The target was a cupin type-1 domain-containing protein from Bacteroidota: MLEGDPSKEGPFTVRLQMPANYTIPPHTHPTIEHVTVIEGSAYFGMGNTLNRGAAKQLKRGGYAVLPANMAHYAFSKSRAVVQVHGMGPFAITYINPADDPRNKH

The starting binder was a nanobody, numbered sequentially along its chain: QVQLVESGGGLVQAGGSLRLSCAASGFLNFNYRMRWYRQAPGKEREWVAAITSLGGTTYYADSVKGRFTISRDNAKNTVYLQMNSLKPEDTAVYYCNVRDLLTSNDDGDYWGQGTQVTVSA

This is the structural model for those sequences.
Amino acid sequence: MLEGDPSKEGPFTVRLQMPANYTIPPHTHPTIEHVTVIEGSAYFGMGNTLNRGAAKQLKRGGYAVLPANMAHYAFSKSRAVVQVHGMGPFAITYINPADDPRNKH
Amino acid sequence: QVQLVESGGGLVQAGGSLRLSCAASGFLNFNYRMRWYRQAPGKEREWVAAITSLGGTTYYADSVKGRFTISRDNAKNTVYLQMNSLKPEDTAVYYCNVRDLLTSNDDGDYWGQGTQVTVSA
């Protein structure tokens, strides 16, 4: 964690380590999300359905803004590191409830 | 790769208390859930308690509600299980488990090796 706490109100900055073949399924946030690729490549797509062919590759130094309430997804092929900056609390709503691991033991 | 090490187990008399610790090493993304499970000899492993990294929400099995408390120390990347009013039926090996909540991948679970808790009458 670089700044703040994503579970609390206020600005936060964190880094995600994405192992090979790491998939974040379609979801939304109530606030705008800023992403920067720090290492490797990450793939980002828009929409309610994971479509790997439609995803855009961001390489090291690549940057994207994911608007509030817009459905999006991300995945890696090889190990990647992505920096996320936004405003907490960082709520995550999965488009398909079955994808939400918080609801499953 | 996350590695989990449990500690704090031991022998205690009924009515006593113990605090278990689970120290995580390696990298955890910011959205995960830590759980305690236990397994008594000859029985199936059963869930005991859970805590989420976002929101700090706690969950307990009915058999331990009011007696056990799960908590986190974010600075030490450690989760605790405070066990009070211990009973002989709490005797088990206690396991720490972590699940990455960001990913739909099936291989996002990590397990510790366990720590023995023995409660004598």
């Amino acid at each position: 964690m670089l700044e703040g706490d994503p579970s609390k109100e206020g600005p936060f900055t964190v880094r995600l380590q994405m192992p090979a073949n790491y998939t974040i399924p379609p979801h939304t946030h109530p606030t705008i999300e800023h992403v920067t690729v720090i290492e490797g490549s990450a793939y980002f797509g828009m929409g309610n359905t994971l479509n790997r062919g439609a995803a855009k590759q961001l390489k090291r130094g690549g940057y994207a803004v994911l608007p509030a309430n817009m459905a999006h997804y991300a995945f890696s092929k090889s190990r990647a590191v992505v920096q996320v900056h936004g405003m907490g609390p960082f709520a995550i709503t999965y488009i398909n409830p079955a994808d939400d691991p918080r609801n499953k033991h | 790769q996350v590695q989990l090490v449990e500690s704090g187990g031991g022998l205690v008399q009924a009515g006593g208390s113990l605090r278990l610790s689970c120290a995580a090493s390696g990298f955890l993304n910011f959205n995960y859930r830590m759980r305690w499970y236990r397994q008594a000899p000859g029985k199936e492993r059963e869930w005991v308690a859970a805590i989420t990294s976002l929101g700090g929400t706690t969950y307990y099995a009915d058999s331990v509600k009011g007696r056990f408390t799960i908590s986190r120390d974010n600075a030490k990347n450690t989760v605790y299980l405070q066990m009070n009013s211990l009973k002989p039926e709490d005797t088990a090996v206690y396991y720490c488990n972590v699940r990455d909540l960001l990913t739909s991948n099936d291989d996002g679970d990590y397990w510790g090796q366990g720590t023995q808790v023995t409660v004598s009458a």

All structures and binding outcomes here are predictions, with no experimental measurements behind them.

## Mutant 1: Asp107→Arg

The binder edit Asp107→Arg scored far below the starting design, which served as the first reference. Asp107, in CDR3, had no steady target contact, and the mutant could not be placed reliably, so contacts did not explain the loss.

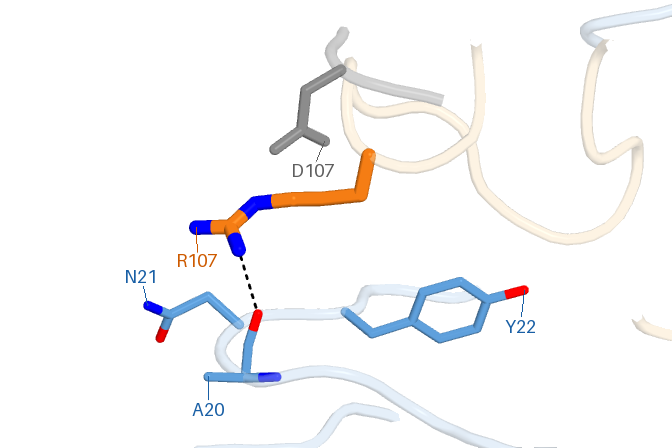
Binder edit Asp107→Arg, with the old side chain gray, the new one orange, and target Ala20, Asn21 and Tyr22 blue. Throughout, dashed lines are the polar contacts of just the one model drawn; some don't hold up in repeat predictions, and the text doesn't count them.

## Mutant 2: Ser104→Gln

Ser104→Gln was predicted to be very damaging. This CDR3 serine had formed a backbone-to-backbone hydrogen bond with target Thr23 and rested against target Pro25. Glutamine may have been too bulky for so close an approach, though its placement was uncertain.

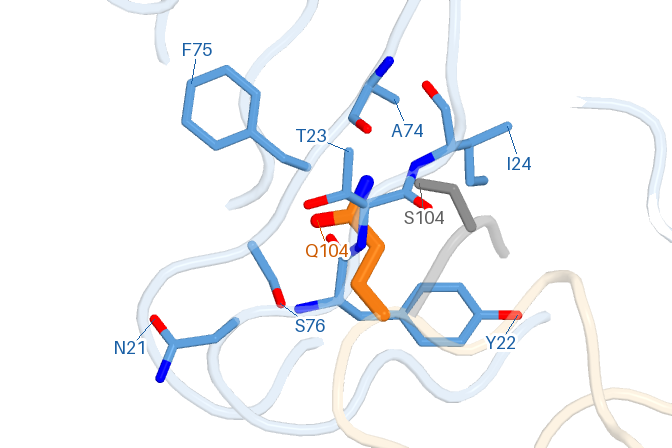
Ser104→Gln, overlaid on the reference pose, with target Tyr22, Thr23 and Ile24.

## Mutant 3: Phe30→Ile

Predicted affinity was lower with Phe30→Ile. The CDR1 phenylalanine had covered a hydrophobic patch of target Val14, Leu16 and Phe90. No dependable pose emerged for the mutant, but a shorter, branched side chain plausibly covered less.

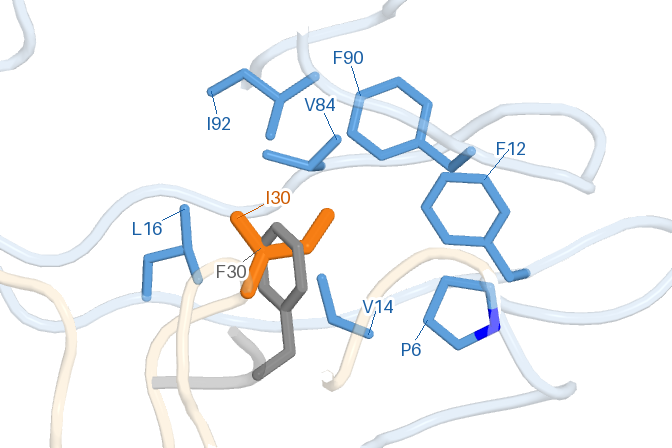
Phe30→Ile with target Val14, Leu16 and Phe90.

## Mutant 4: Phe30→Tyr, Leu102→Phe

Together, Phe30→Tyr and Leu102→Phe scored below the reference. Binder Tyr30 kept target Val14 but exchanged target Leu16 and Phe90 for Met1 and Pro6. In CDR3, Phe102 retained leucine's contact with target Leu16 and backbone hydrogen bond to target Tyr94, adding target Ile24. The two effects could not be separated.

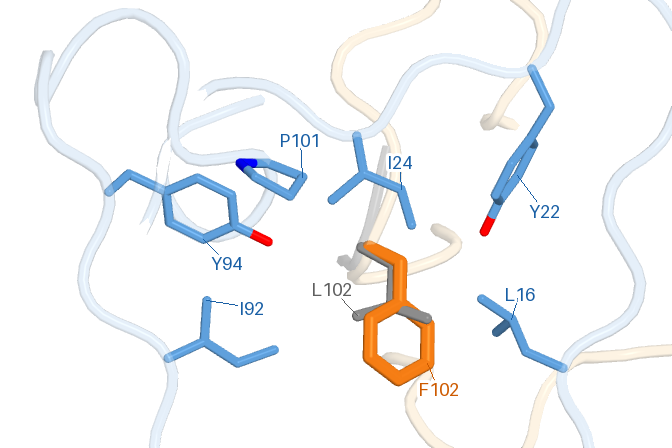
Leu102→Phe with target Leu16, Ile24 and Tyr94.

## Mutant 5: Leu102→Phe, Gly108→Tyr

Leu102→Phe with Gly108→Tyr was predicted to be advantageous, and both edits entered the reference. Binder Phe102 lay against target Leu16, Ile24 and Phe90, its backbone bond intact. Binder Gly108 had offered no steady contact, whereas Tyr108 met target Pro19 and Tyr22. Both rings probably buried more nonpolar surface, though neither could be credited alone.

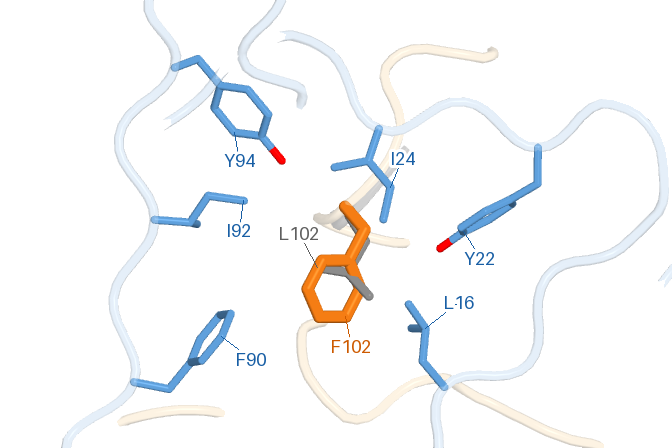
Leu102→Phe with target Leu16, Ile24 and Phe90.

## Mutant 6: Leu54→Tyr, Leu101→Gly

With Leu54→Tyr and Leu101→Gly, predicted affinity was much lower. Leu54, in CDR2, had touched target Pro6, Ser7 and Phe90. Binder Leu101 had leaned on target Pro101 and Arg102, its backbone bonded to target Tyr94. The mutant's pose was unreliable, but glycine may have removed packing and loosened CDR3.

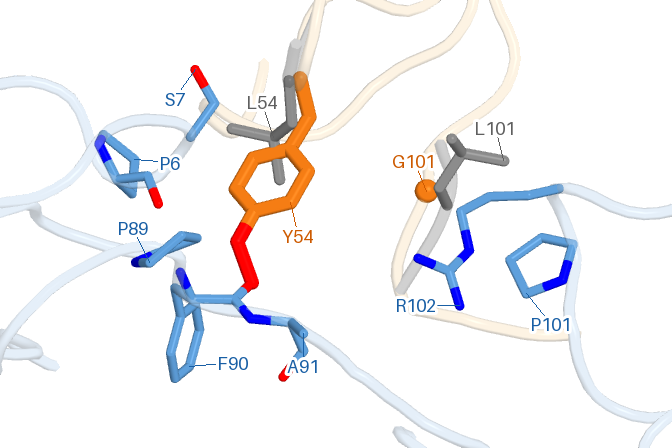
Leu54→Tyr and Leu101→Gly with target Pro6, Phe90, Pro101 and Arg102.

## Mutant 7: Phe102→Met, Asp106→Gly

Pairing Phe102→Met with Asp106→Gly was predicted to be harmful. Methionine reached target Leu16, Tyr22 and Ile92, but lost target Ile24, Phe90 and the backbone bond to Tyr94. Binder Asp106 had only grazed target Lys104, and glycine made no lasting contact. The missing ring seemed the likelier cause, although added loop flexibility could have contributed.

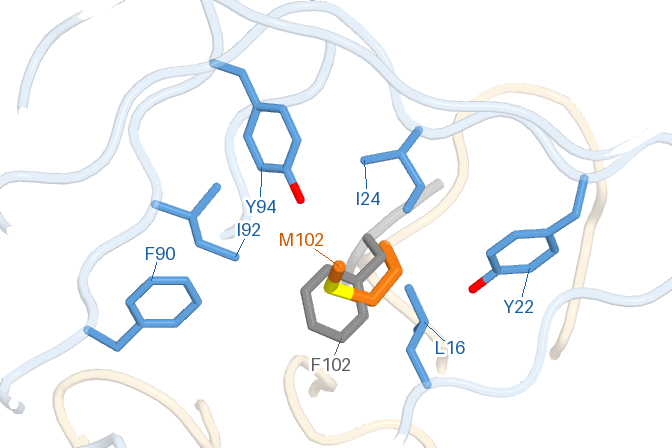
Phe102→Met with target Leu16, Tyr22 and Ile92.

## Mutant 8: Tyr108→Ile

Tyr108→Ile scored far below the reference. The tyrosine had lain against target Pro19 and Tyr22, and with isoleucine no convincing complex was found. This lone edit suggested that a flat aromatic face suited those two rings better than a branched aliphatic group.

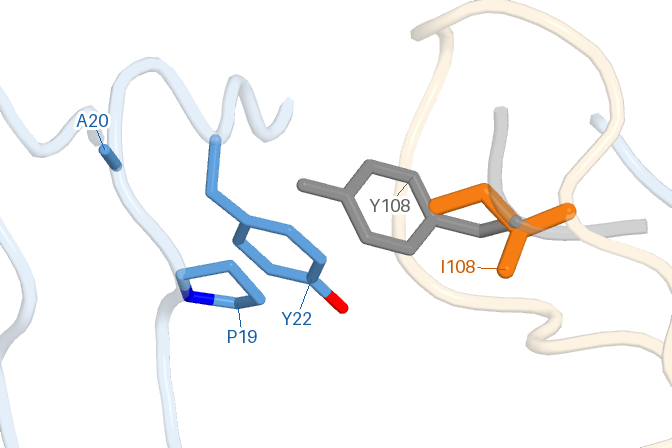
Tyr108→Ile with target Pro19, Ala20 and Tyr22.

## Mutant 9: Leu54→Phe, Asp100→Glu

Leu54→Phe plus Asp100→Glu was predicted to be severely damaging. Binder Asp100 had both hydrogen-bonded to and packed against target Tyr22. Glutamate's extra carbon might have spoiled that geometry, or phenylalanine might have crowded leucine's place beside target Pro6; the uncertain pose left this open.

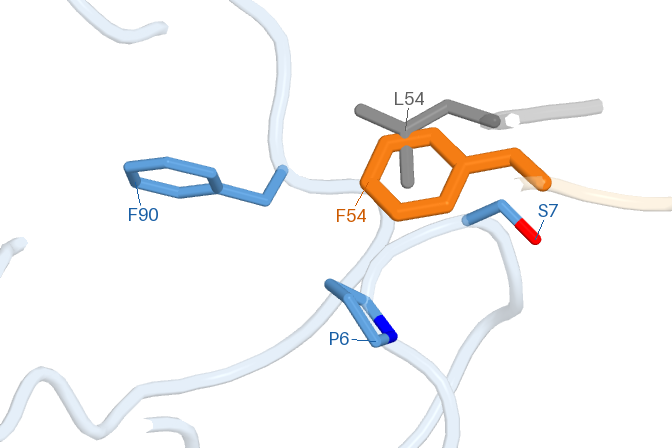
Leu54→Phe with target Pro6, Ser7 and Phe90.

## Mutant 10: Asn31→Phe, Asp109→Asn

Predicted affinity was higher with Asn31→Phe and Asp109→Asn, and both were kept. In CDR1, Asn31 had merely brushed target Phe90 and Ile92, whereas phenylalanine packed against both, a plausible hydrophobic gain. Binder position 109 still only skimmed target His105, but binder Arg99 gained a hydrogen bond to that histidine's backbone. Either edit could have helped.

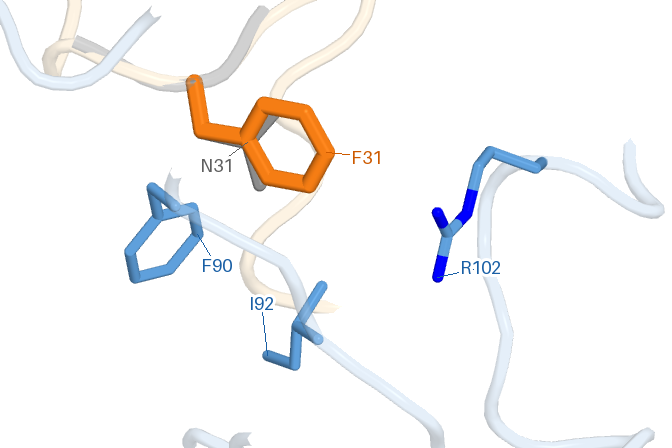
Asn31→Phe with target Phe90, Ile92 and Arg102.

## Mutant 11: Arg33→Phe, Arg35→Glu

The CDR1 edits Arg33→Phe and Arg35→Glu scored far below the new reference. Binder Arg33 had hydrogen-bonded to the backbone of target Arg102 and Lys104, while binder Arg35 lightly touched target Lys104 and His105. Neither new side chain could donate such bonds, but without a trustworthy pose the cause remained unclear.

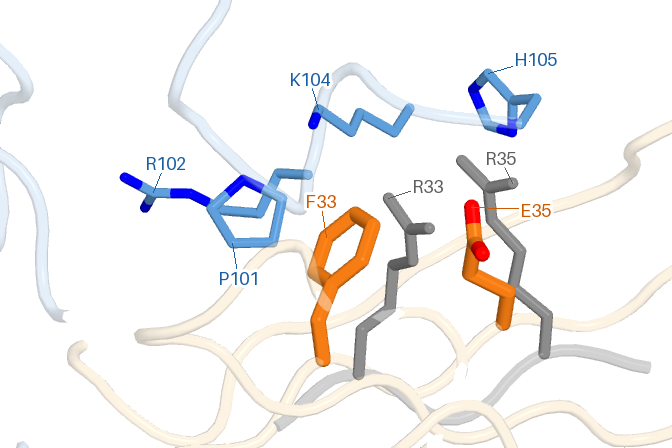
Arg33→Phe and Arg35→Glu with target Arg102, Lys104 and His105.

## Mutant 12: Phe30→Tyr, Gly55→Tyr

Phe30→Tyr with Gly55→Tyr was predicted to be harmful. Binder Tyr30 kept phenylalanine's current partners, target Pro6, Val14 and Phe90. In CDR2, Gly55 had scarcely reached target Ser7, while Tyr55 packed against target Ser7 and Pro89 and bonded to the backbone of target Phe90. These added contacts did not explain the decline.

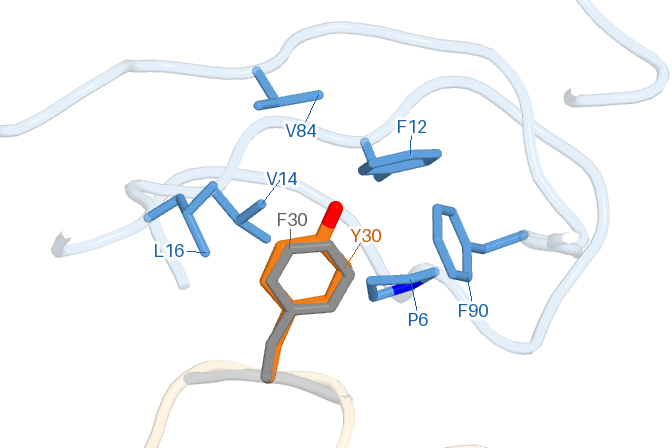
Phe30→Tyr with target Pro6, Val14 and Phe90.

## Mutant 13: Phe102→His, Ser104→His

Predicted affinity was far lower after Phe102→His and Ser104→His. Binder Phe102 had nestled among target Leu16, Tyr22, Ile24 and Phe90, and binder Ser104 beside target Asp99 and Lys104. The mutant's placement was doubtful, but histidine was perhaps too polar for the first site or too large for the second.

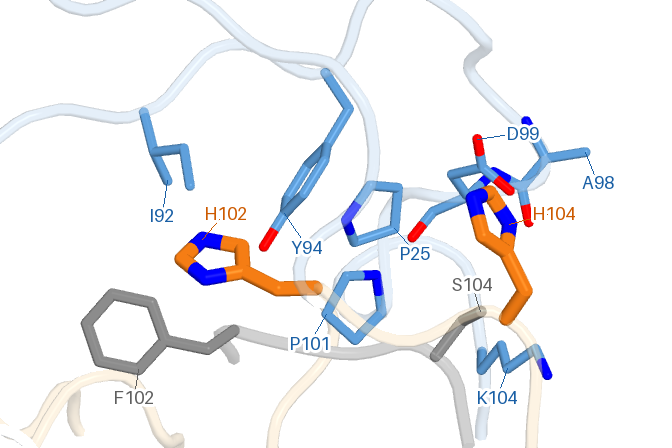
Phe102→His and Ser104→His, overlaid on the reference pose, with target Tyr94, Asp99 and Lys104.

## Mutant 14: Leu101→Ile, Thr103→Ile

Leu101→Ile and Thr103→Ile were jointly predicted to be very harmful. Binder Thr103 had touched target Tyr22 and hydrogen-bonded to the backbone of target Thr23, which an isoleucine side chain cannot do. Branching nearer the backbone at binder position 101 might also have disturbed its bond to target Tyr94. No reliable pose supported either reading.

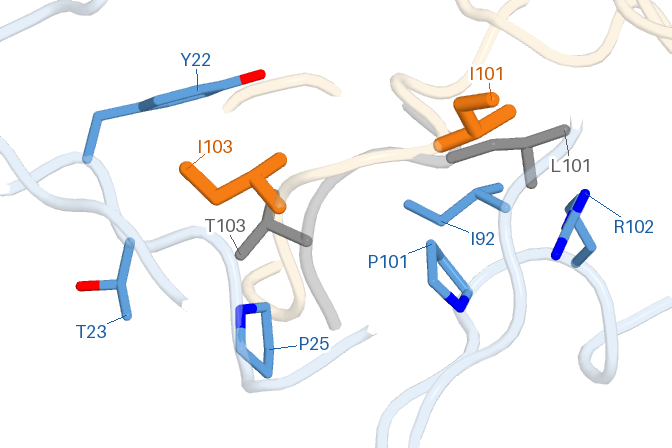
Leu101→Ile and Thr103→Ile with target Tyr22, Thr23 and Pro101.

## Mutant 15: Arg33→Glu

Arg33→Glu was predicted to be helpful and was carried forward. In place of arginine's bonds to the target backbone, glutamate hydrogen-bonded to and packed against target His105. Binder Arg35 and framework Trp47 also closed around that histidine, and Arg35 bonded to the backbone of target Pro101. These gains apparently outweighed the losses, including binder Arg99's contacts with target Lys104 and His105.

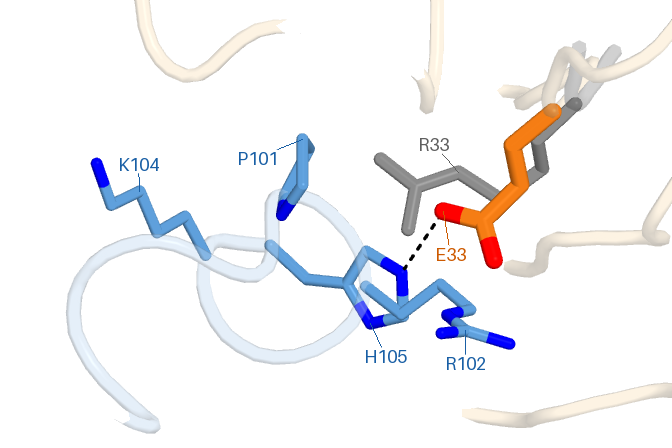
Arg33→Glu with target Pro101, Arg102, Lys104 and His105.

## Mutant 16: Ala50→Thr, Asp107→Arg

Ala50→Thr with Asp107→Arg scored far below the reference. Ala50, in CDR2, had grazed target His105; threonine made no steady contact, and binder Glu33 lost its hold on that histidine. Binder Arg107 merely brushed target Ala20. Since Asp107→Arg alone had fared poorly, threonine was not necessarily responsible.

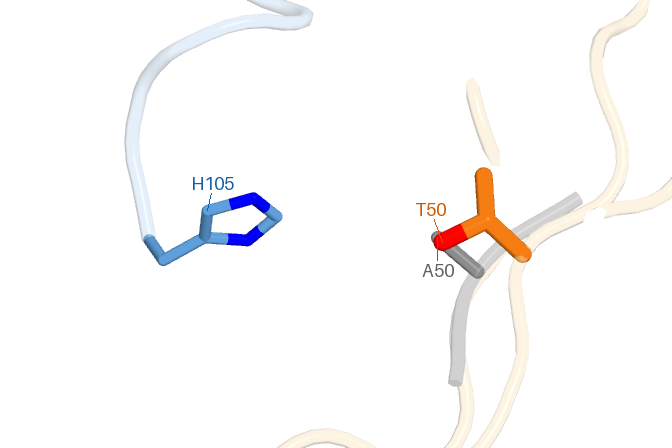
Ala50→Thr with target His105.

## Mutant 17: Phe31→Trp, Glu33→Gln

Phe31→Trp with Glu33→Gln gave lower predicted affinity. Tryptophan kept target Phe90, Ile92 and Arg102 and added Tyr94, but glutamine lost target His105 and only skimmed target Arg102. Binder Arg35 and Tyr59 also released the histidine, which may have cost more than the larger ring gained.

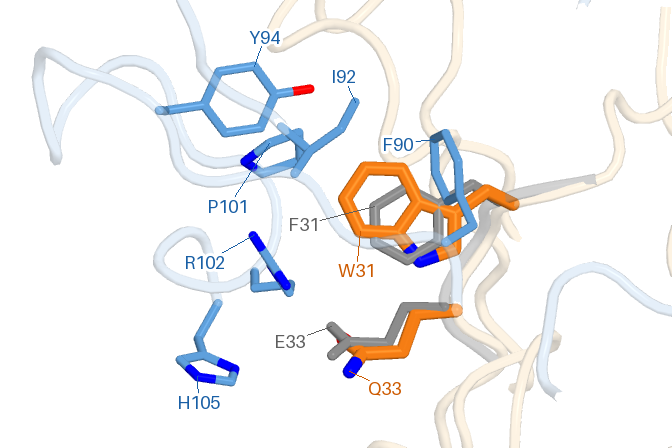
Phe31→Trp and Glu33→Gln with target Phe90, Tyr94 and His105.

## What the predictions favored

Mutant 15 was the best design and scored far above the start, with a moderately confident modelled interface. It carried Asn31→Phe, Arg33→Glu, Leu102→Phe, Gly108→Tyr and Asp109→Asn.

Its sequence was: QVQLVESGGGLVQAGGSLRLSCAASGFLNFFYEMRWYRQAPGKEREWVAAITSLGGTTYYADSVKGRFTISRDNAKNTVYLQMNSLKPEDTAVYYCNVRDLFTSNDDYNYWGQGTQVTVSA

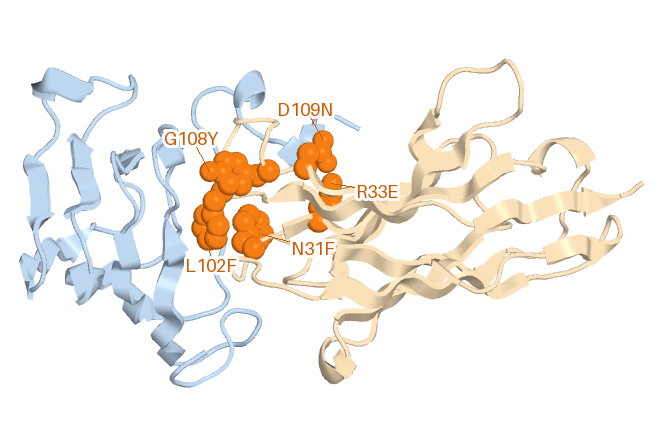
The final complex, with the target pale blue, the binder pale orange and side chains changed from the start as orange spheres.

The predictions favored aromatic rings on the target's nonpolar surface: binder Phe102 against target Leu16, Ile24 and Phe90, binder Phe30 and Phe31 around target Phe90, and binder Tyr108 on target Pro19 and Tyr22. They also favored binder Glu33 as a hydrogen-bond partner for target His105, supported by binder Arg35 and Trp47.

On the binder, they supported keeping Leu54 and the closely fitted CDR3 residues Asp100, Leu101, Thr103 and small Ser104, though most of these were tested only in pairs. Isoleucine at 30 or 108, glutamine at 104 and arginine at 107 were each disfavored alone, and tyrosine at 30 lost in both its pairings. Added bulk was best avoided where it came with the loss of existing hydrogen bonds or packing.